How does an antibody grip a surface that offers charged arginines in one place, and little but prolines, small side chains and bare backbone in another? That was the chemical problem posed by this site on a DinB family protein from Cytophagales. Charges need partners, nonpolar patches need a close fit, and any polar group pulled out of water needs compensation.

The target sequence: MTIPEIQQTLTDRYRAFLSLTAPLTDAQFYAPTAEGKWSVAETLQHLYLSARPVARLLAGPRDGLHSFGKPVGPSRPYAQLVADYRQALVDNGIKAPASMSARAEDLAERATVENNFAAAHQRVVDVLANWTDDDLESYQVPHPAMGLLTLREMLYFTAYHILHHLEPTRNYLSEKGLD

The starting antibody Fv: VH: DVQLQESGPSLVKPSQTLSLTCSVTGDSIKSNFWSWIRKFPGNRLEYMGYVFTGNATFYNPSLKSRISITRDTSKNQYYLDLNSVTTEDTATYYCANLADDYWGQGTLVTVSA VL: DIVLTQSPATLSVTPGNSVSLSCRASQSIVDFLHWYQQKSHESPRLLIKYIDDRASGIPSRFRGRGRGTRFRLSINSVETEDFGMYFCQQDLFMKLTFGGGTKLEIK

Predicted structure:
């Protein structure tokens, strides 16, 4: 995907998540979706915590990015990157890192949780205006689950990660008649 | 809960290799960043390096030619090797995952003739 | 290399009073600045990430501020349990360094 396609995908997906959850009462927003499962609030917080470092990286200075070496080859296509992430979850039994997980007692009020989620993803969209498609192939950065990714692959992950949580949330809300 | 535990010698002679093991329980070392940090006499901390997903590493440039951090995912352990030690390498060594705030208890290693 | 310089090296305070600790970076680290506490005979623990985001379970008397190259940790109404070492740490581009530390001790 090109930068405009990535920007559109990010924008569409984070807005779709907020639209899906907007009708919830505050109680429904914070309630666990099942025993031992995240609430909608915790899911949005997780997505915020995951997107925030990507936004920071893209907005920051570029000269240190070379410390991770040059990418070995071109970015994987979006579909292949998604397939590799799904396989990594299966192979490793990966749970979200503690640094990217919210405890229910530490969550802010709903407006703050929603605004943080939206703003972090919108920040990624906005800072991409300062990048070219060639730039996205020129750097690699570490991902805790997937190892070294090109910047384009990191953006593919960020866009997919919204959908990865959106679909189960949509299914849960549909099953409960809350959509 | 996640627990990290350092093990290895408490005394190493100058010019030898210091070798430590970090045993991790409650989380897999296959992903994320697994670090070594040391605390010198006088309470100064130094970040030494990490190993992460795909066996990629980062080392503090001041240690670059002497340090190696490796892992064995089947044992859920990762390792520090520090070559050619001197008395200035005397410190308490910690294994840690800094982002998730998991730390070992620390192990004092003395470098002395 | 990015150098973090902490000042003062030692800060003596009577419990109940407030203090502020400084950390200066040799070049801009944006907001990639974190604070750790280490009490005697304990491992370090995270207090604050990304300048002002308190870690889970950290009391509200701990507050961070700053941007770019200059950062501060404030402790309002110091309690006896707060004495120990305080370190700033940066991780811009996952190239981690620690500051030299500030010892907070009873006056």
């Amino acid at each position: 995907m090109t930068i405009p396609e990535i920007q559109q995908t990010l924008t569409d997906r984070y807005r779709a998540f907020l639209s899906l959850t907007a009708p919830l009462t505050d109680a429904q927003f914070y309630a666990p979706t099942a025993e031992g499962k995240w609430s909608v609030a915790e899911t949005l917080q997780h997505l915020y915590l995951s997107a925030r470092p990507v936004a920071r990286l893209l907005a920051g200075p570029r000269d240190g990015l070379h410390s991770f070496g040059k990418p070995v080859g071109p970015s994987r296509p979006y579909a292949q990157l998604v397939a590799d992430y799904r396989q990594a979850l299966v192979d490793n039994g990966i749970k979200a890192p503690a640094s990217m997980s919210a405890r229910a007692e530490d969550l802010a009020e709903r407006a703050t949780v929603e605004n943080n989620f939206a703003a972090a993803h919108q920040r990624v969209v906005d800072v991409l205006a300062n990048w070219t498609d060639d730039d996205l192939e020129s750097y690699q950065v570490p991902h805790p689950a997937m190892g070294l990714l090109t910047l384009r692959e990191m953006l593919y992950f960020t866009a997919y990660h919204i959908l990865h949580h959106l679909e189960p949330t949509r299914n849960y809300l549909s099953e409960k008649g809350l959509d | 809960d996640v627990q990290l535990q350092e093990s290895g010698p408490s005394l190493v002679k100058p010019s030898q290799t210091l070798s430590l093991t970090c045993s991790v329980t409650g989380d897999s070392i296959k992903s994320n960043f697994w670090s070594w940090i040391r605390k010198f006499p006088g309470n100064r901390l130094e970040y030494m390096g990490y190993v992460f997903t795909g066996n990629a590493t980062f080392y503090n440039p001041s240690l670059k030619s002497r340090i190696s951090i490796t892992r064995d995912t089947s044992k859920n352990q990762y390792y520090l090797d520090l070559n050619s030690v001197t008395t200035e390498d005397t410190a308490t060594y910690y294994c840690a995952n800094l982002a998730d705030d998991y730390w070992g208890q620390g192990t004092l290693v003395t470098v002395s003739a | 290399d990015i150098v973090l310089t902490q000042s003062p090296a030692t800060l003596s305070v009577t419990p109940g009073n407030s203090v502020s600790l400084s950390c200066r970076a040799s070049q801009s680290i944006v907001d990639f600045l974190h604070w750790y506490q280490q009490k005697s005979h304990e491992s370090p623990r995270l207090l604050i990430k990304y300048i002002d985001d308190r870690a889970s379970g950290i009391p509200s008397r701990f507050r961070g501020r700053g941007r770019g190259t200059r950062f501060r940790l404030s402790i309002n109404s110091v309690e006896t349990e707060d004495f120990g070492m305080y370190f700033c740490q940066q991780d811009l581009f996952m190239k981690l360094t620690f500051g030299g530390g500030t010892k907070l001790e009873i006056k």

Every structure here, and every gain, loss or tie, was computed rather than measured. Residues were numbered sequentially along each chain, and those labelled heavy or light belong to the antibody. Each mutant was made from the running best and compared with it.

## Mutant 1: heavy 53

We begin in CDR-H2, with T to V at heavy position 53. The threonine had hydrogen-bonded to the backbone of target P144 and rested against target M146 and G147. The prediction for this substitution: a better binder, and the new running best.

Valine gave up the hydrogen bond and kept the contact with target G147. It is nearly threonine's shape, with a methyl in place of the hydroxyl, so the bond may not have repaid the cost of taking that hydroxyl out of water.

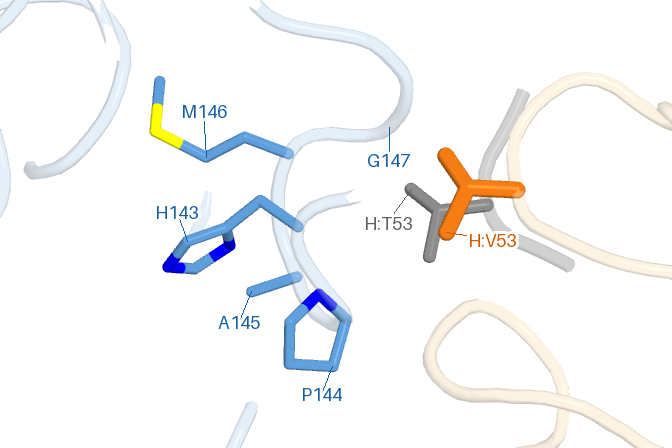
T to V at heavy position 53 beside target H143 through G147, with the old side chain gray, the new one orange and the target blue. In every panel, a dashed line is a polar contact in that particular model; a bond that most other predictions lack is treated as absent in the text.

## Mutant 2: heavy 27 and light 95

Next came D to W at heavy position 27, which had no steady target contact, and K to L at light position 95, which lay against target S67. Modelled in complex, this mutant seemed a much weaker binder.

The tryptophan reached target K95, A96 and P97, and the leucine touched target S67 and F68, while light V30 lost target P61. New nonpolar contacts were evidently no guarantee, and neither substitution could be blamed alone.

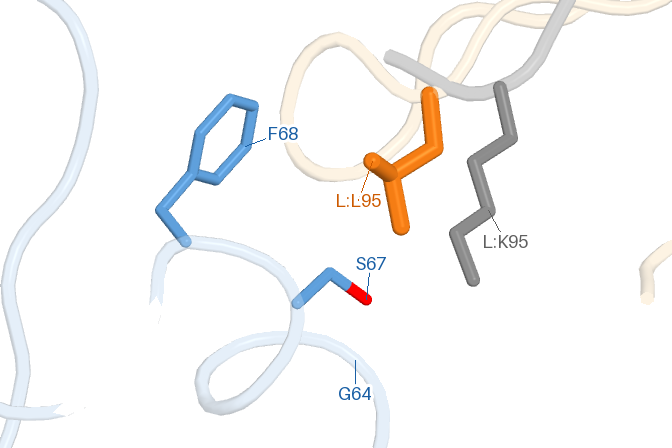
K to L at light position 95, with target G64, S67 and F68.

## Mutant 3: heavy 32

In CDR-H1, N became G at heavy position 32, where the backbone had hydrogen-bonded to that of target P144. Predicted engagement of the target persisted essentially unchanged, and the running best stayed.

Glycine made the same bond, which needs no side chain. Heavy S31, F33 and F58 picked up contacts with target A145, H143 and F68, respectively, to no net benefit.

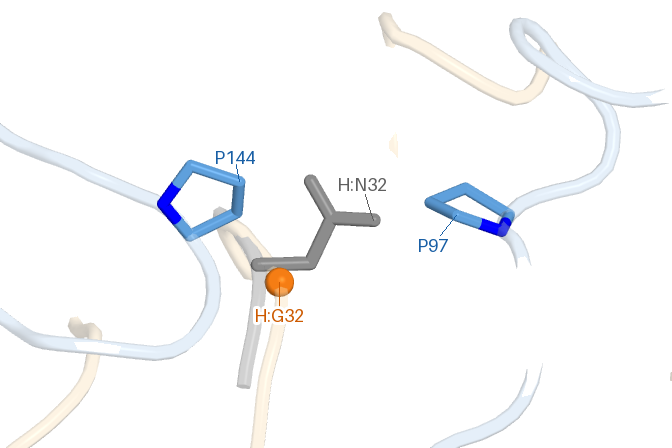
N to G at heavy position 32, with target P97 and P144.

## Mutant 4: light 31 and 50

This mutant combined D to L at light position 31 with Y to K at light position 50. The aspartate had formed a salt bridge with target R56, and the tyrosine had leaned on the same arginine. With these substitutions, predicted binding weakened sharply.

The complex could not be modelled with confidence. Removing a negative partner while putting a positive charge near target R56 was a plausible cause, though the two effects were not separated.

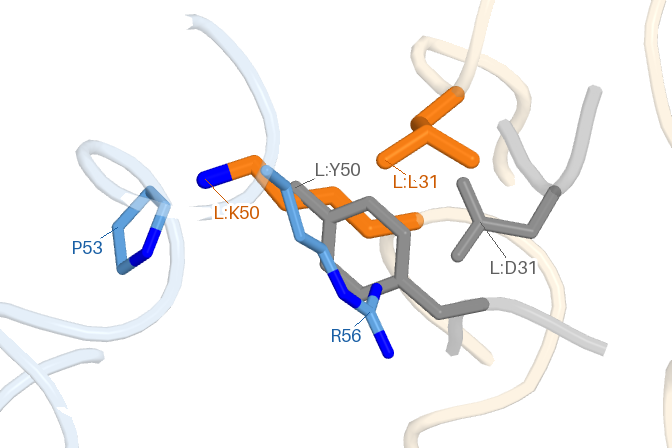
D to L at light position 31 and Y to K at light position 50, with target P53 and R56.

## Mutant 5: light 32

Target R56 also lay against the CDR-L1 ring changed here, F to L at light position 32. Carrying leucine, the antibody was expected to attach about as firmly as the running best, which it did not replace.

Leucine only grazed the arginine, while light Y50 gained a contact with target R52. The ring seemed dispensable, or perhaps that new contact offset its loss.

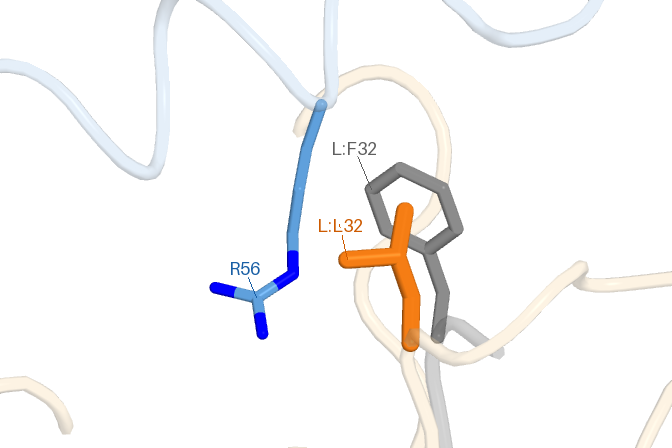
F to L at light position 32, with target R56.

## Mutant 6: heavy 52 and light 93

Two rings changed together: F to A at heavy position 52, which had covered target P142, H143 and G147, and F to H at light position 93, which had covered target P61, G64 and L65. Against the target, the mutant was predicted to perform far worse than the running best.

Alanine made no steady contact, and histidine touched target G64 and S67 instead of the original patch. Heavy D100 lost its bond to the target A98 backbone, and light K95 left target S67. Shedding nonpolar contact in two places probably hurt.

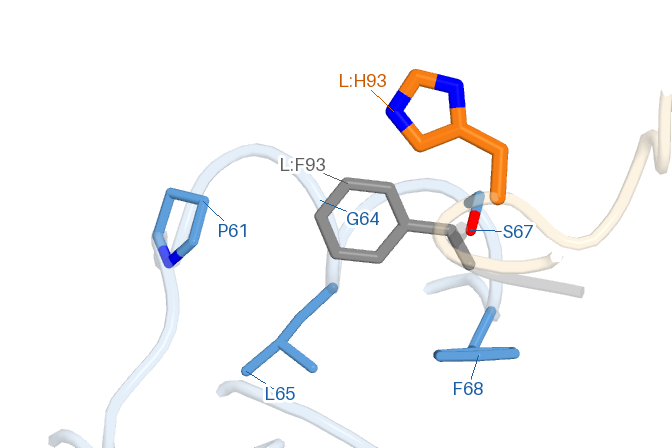
F to H at light position 93, with target P61, G64, L65, S67 and F68.

## Mutant 7: light 56

In CDR-L2, S became E at light position 56. The serine had hydrogen-bonded to target R103 and D106. The computed verdict: a worse binder.

Glutamate formed a salt bridge with target R103, but also brought its charge close to target E105 and D106. That repulsion, along with the lost hydrogen bonds, likely outweighed the attraction. A charge feels all its neighbours.

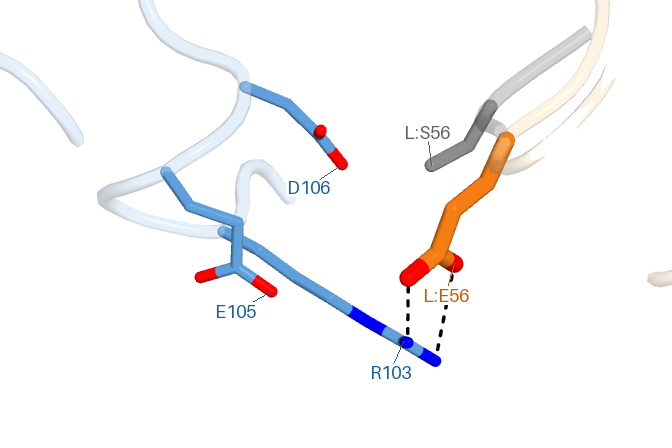
S to E at light position 56, with target R103, E105 and D106.

## Mutant 8: heavy 99

In CDR-H3, A became G at heavy position 99, which had only brushed target S99. In the modelled complex, this mutant seemed no different as a binder, and it was not kept.

Glycine brushed the same serine, suggesting that the methyl group had contributed little.

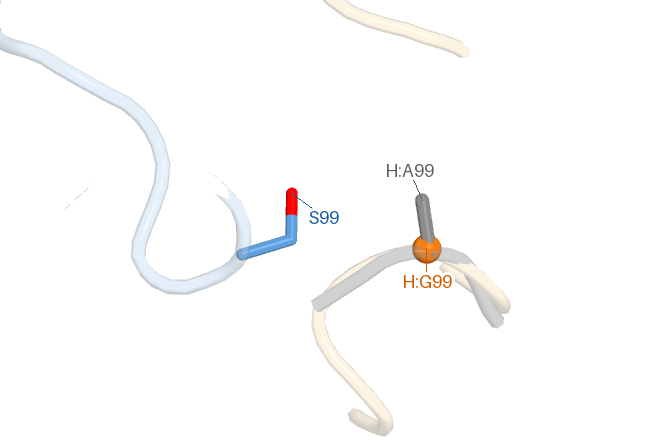
A to G at heavy position 99, with target S99.

## Mutant 9: heavy 32 and 52

Here N to L at heavy position 32 accompanied F to E at heavy position 52. The first residue had made the backbone bond to target P144, and the second had lain over target P142, H143 and G147. Predicted engagement waned drastically.

No reliable binding arrangement emerged. Glutamate may have put an unpartnered charge on a largely nonpolar patch, or branched leucine may have disturbed the neighbouring loop.

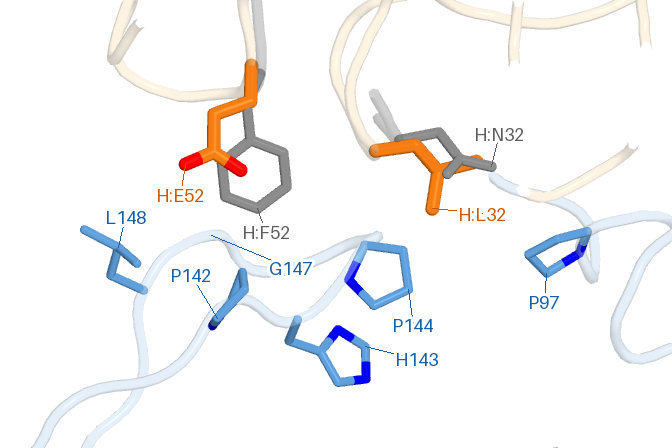
N to L at heavy position 32 and F to E at heavy position 52, laid onto the earlier design's pose, with target P97, P142 to P144, G147 and L148.

## Mutant 10: heavy 27 and 100

D became E at both heavy positions 27 and 100. The first had no steady contact, whereas the second touched target P97 and A98 and hydrogen-bonded to the A98 and S99 backbone and the S99 side chain. With both acids lengthened, computed binding weakened.

Heavy E27 stayed clear of the target. Heavy E100 kept the hydrogen bonds and rested on target P97 and S99. The contacts hardly explained the loss, although a longer side chain may cost more to hold still.

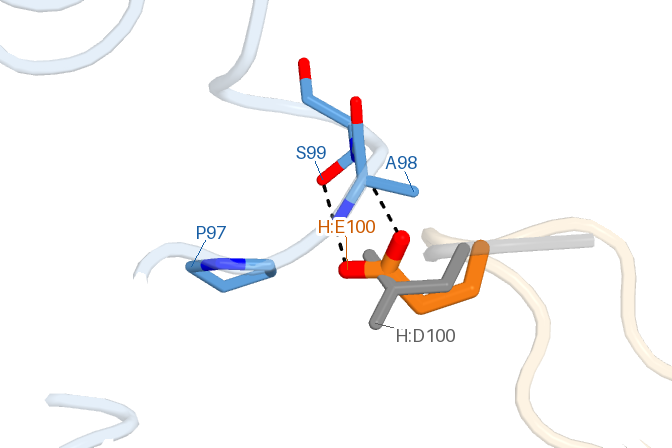
D to E at heavy position 100, with target P97, A98 and S99.

## Mutant 11: heavy 52

F to V at heavy position 52 removed the ring from target P142, H143 and G147, this time as a lone substitution. Carrying it, the antibody was predicted to attach with roughly equal firmness, so the running best stood.

Valine made no steady contact, but heavy A56 met target L148, and heavy F58 met target F68 and L148. These neighbours may have compensated. Loss of this ring alone therefore seemed an insufficient explanation for mutants 6 and 9.

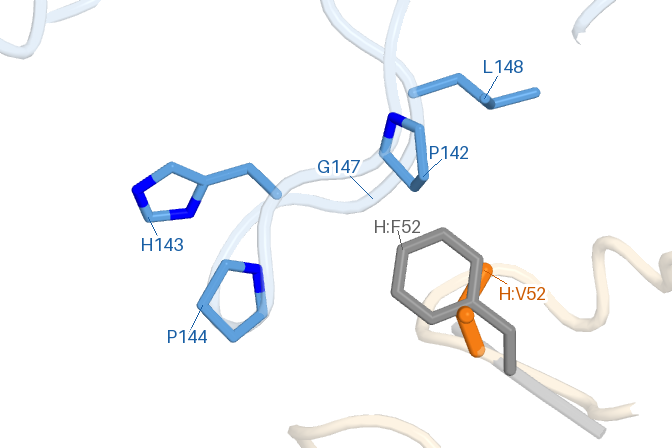
F to V at heavy position 52, with target P142 to P144, G147 and L148.

## Mutant 12: light 49 and 92

K to M at light position 49, a framework residue that grazed target S99, came with L to E at light position 92, which had no steady contact. This mutant performed far worse than the running best in the prediction.

Methionine settled against target S99, and glutamate skimmed target P61. Heavy A99 gained a backbone bond to target S99, and heavy F58 and light Y50 gained contacts. However, heavy D100 lost its bonds to that serine, and light V30 lost target P61. Those losses may have dominated.

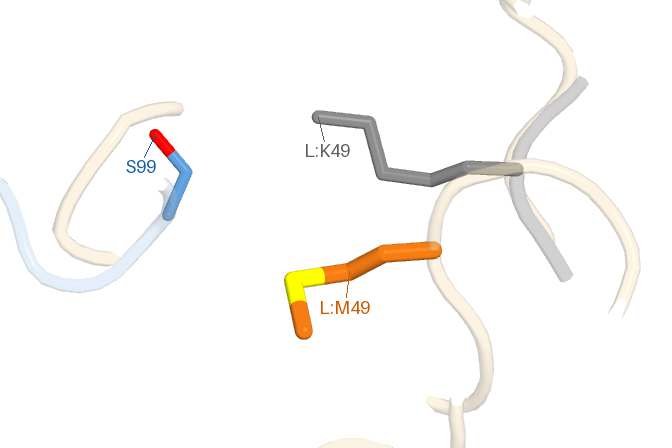
K to M at light position 49, with target S99.

## Mutant 13: heavy 26 and 27

G became W at heavy position 26, and D became P at heavy position 27. Neither original residue touched the target steadily. The prediction for the pair: a far worse binder.

The new residues made no steady contact either, so the contacts offered no explanation. Replacing flexible glycine and adding rigid proline might have distorted CDR-H1.

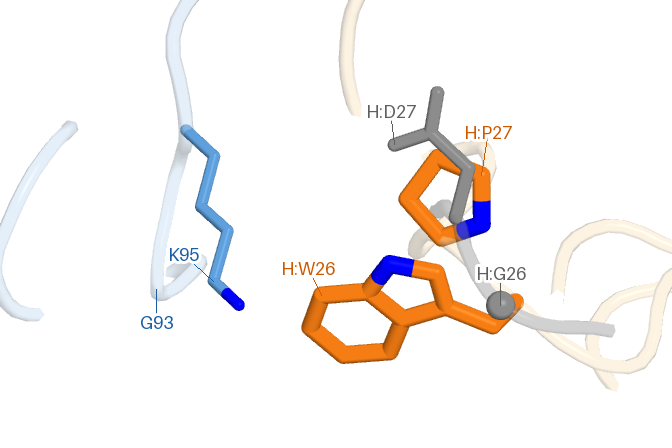
G to W at heavy position 26 and D to P at heavy position 27, with target G93 and K95.

## Mutant 14: heavy 58 and light 95

F to L at heavy position 58, which lacked a steady contact, was paired with K to R at light position 95, which lay against target S67. Modelled with the target, this mutant seemed a stronger binder, and it became the running best.

Leucine nestled against target F68, while arginine only grazed target S67. Heavy F52 also reached target F68, and light L92 reached target P61. A snugger nonpolar fit was a plausible reason, but the credit belonged to the pair.

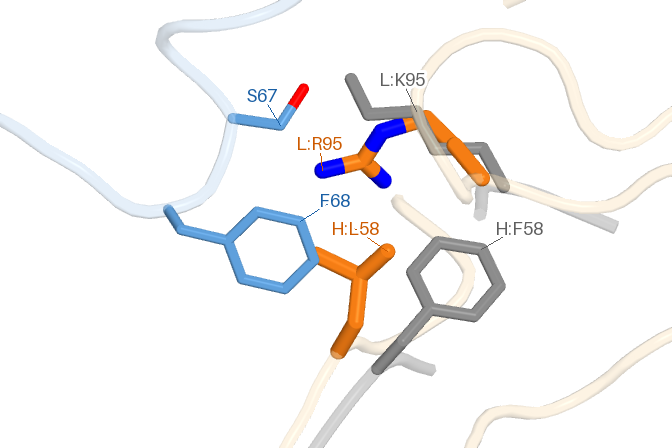
F to L at heavy position 58 and K to R at light position 95, with target S67 and F68.

## Mutant 15: heavy 27 and 58

D to F at heavy position 27, which now brushed target K95, came with L to Y at heavy position 58, which sat against target F68. Computed engagement of the target waned.

Phenylalanine merely skimmed target K95 and P97, and tyrosine had no steady contact. Light F93 and R95 gained target F68 and S67, respectively, but heavy F33, F52 and V53 lost target P144, F68 and A145. The bulkier rings may have unsettled the heavy chain's fit.

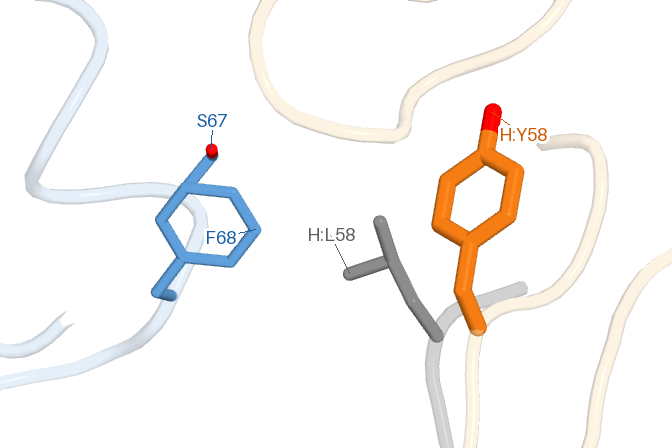
L to Y at heavy position 58, with target S67 and F68.

## Mutant 16: light 53

D became E at light position 53, where the aspartate had formed a salt bridge with target R52. With this substitution, predicted binding held steady, and the running best was retained.

Glutamate kept the bridge, and light R95 gained contact with target S67. Either length of acid seemed to suit this flexible arginine.

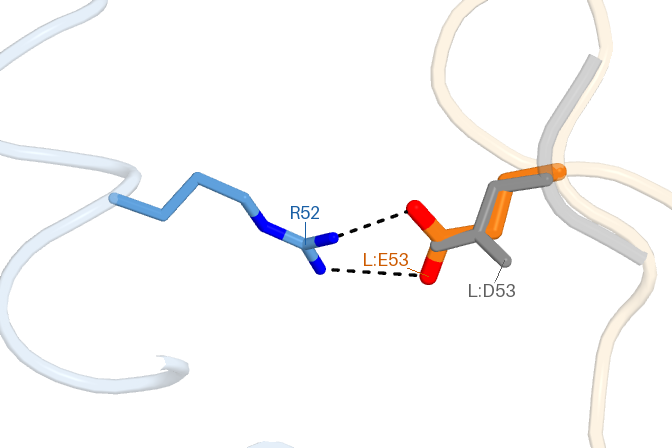
D to E at light position 53, with target R52.

## What the target asked for

The overall best was mutant 14, carrying T to V at heavy position 53, F to L at heavy position 58 and K to R at light position 95. It was predicted to bind far better than the start, with a confidently modelled interface.

Its sequence: VH: DVQLQESGPSLVKPSQTLSLTCSVTGDSIKSNFWSWIRKFPGNRLEYMGYVFVGNATLYNPSLKSRISITRDTSKNQYYLDLNSVTTEDTATYYCANLADDYWGQGTLVTVSA VL: DIVLTQSPATLSVTPGNSVSLSCRASQSIVDFLHWYQQKSHESPRLLIKYIDDRASGIPSRFRGRGRGTRFRLSINSVETEDFGMYFCQQDLFMRLTFGGGTKLEIK

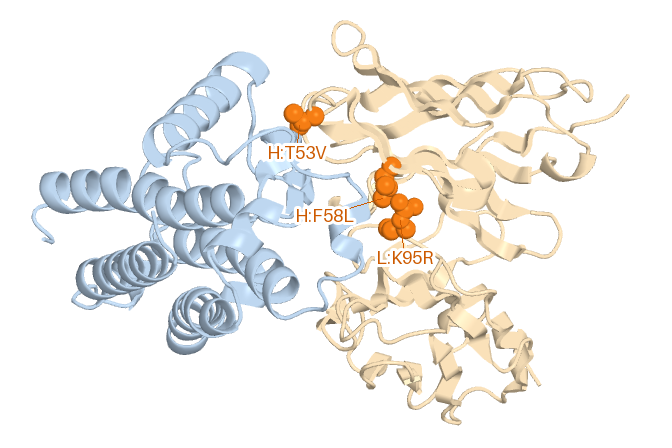
The whole final complex, with the target pale blue, the antibody pale orange and the side chains that differ from the start as orange spheres.

The predictions favored nonpolar cover for target P142 through L148, from heavy F33, F52 and V53, plus a backbone bond from heavy position 32. Target F68 was met by heavy Y50, F52 and L58 and light M94, with heavy L58 favored alongside light R95. Light V30, L92 and F93 covered the patch around target P61.

For polar partners, the favored design kept heavy D100 bonded to target S99, light D31 and Y50 at target R56, and an acid at light position 53 for target R52. Smaller side chains were tolerated singly at heavy positions 32, 52 and 99 and light position 32.

The predictions argued against glutamate at light position 56, beside the target's own acids. On the weaker evidence of paired substitutions, they also discouraged positive charge near target R56, polar replacements on the nonpolar patches, and bulky or rigid residues at heavy positions 26 and 27.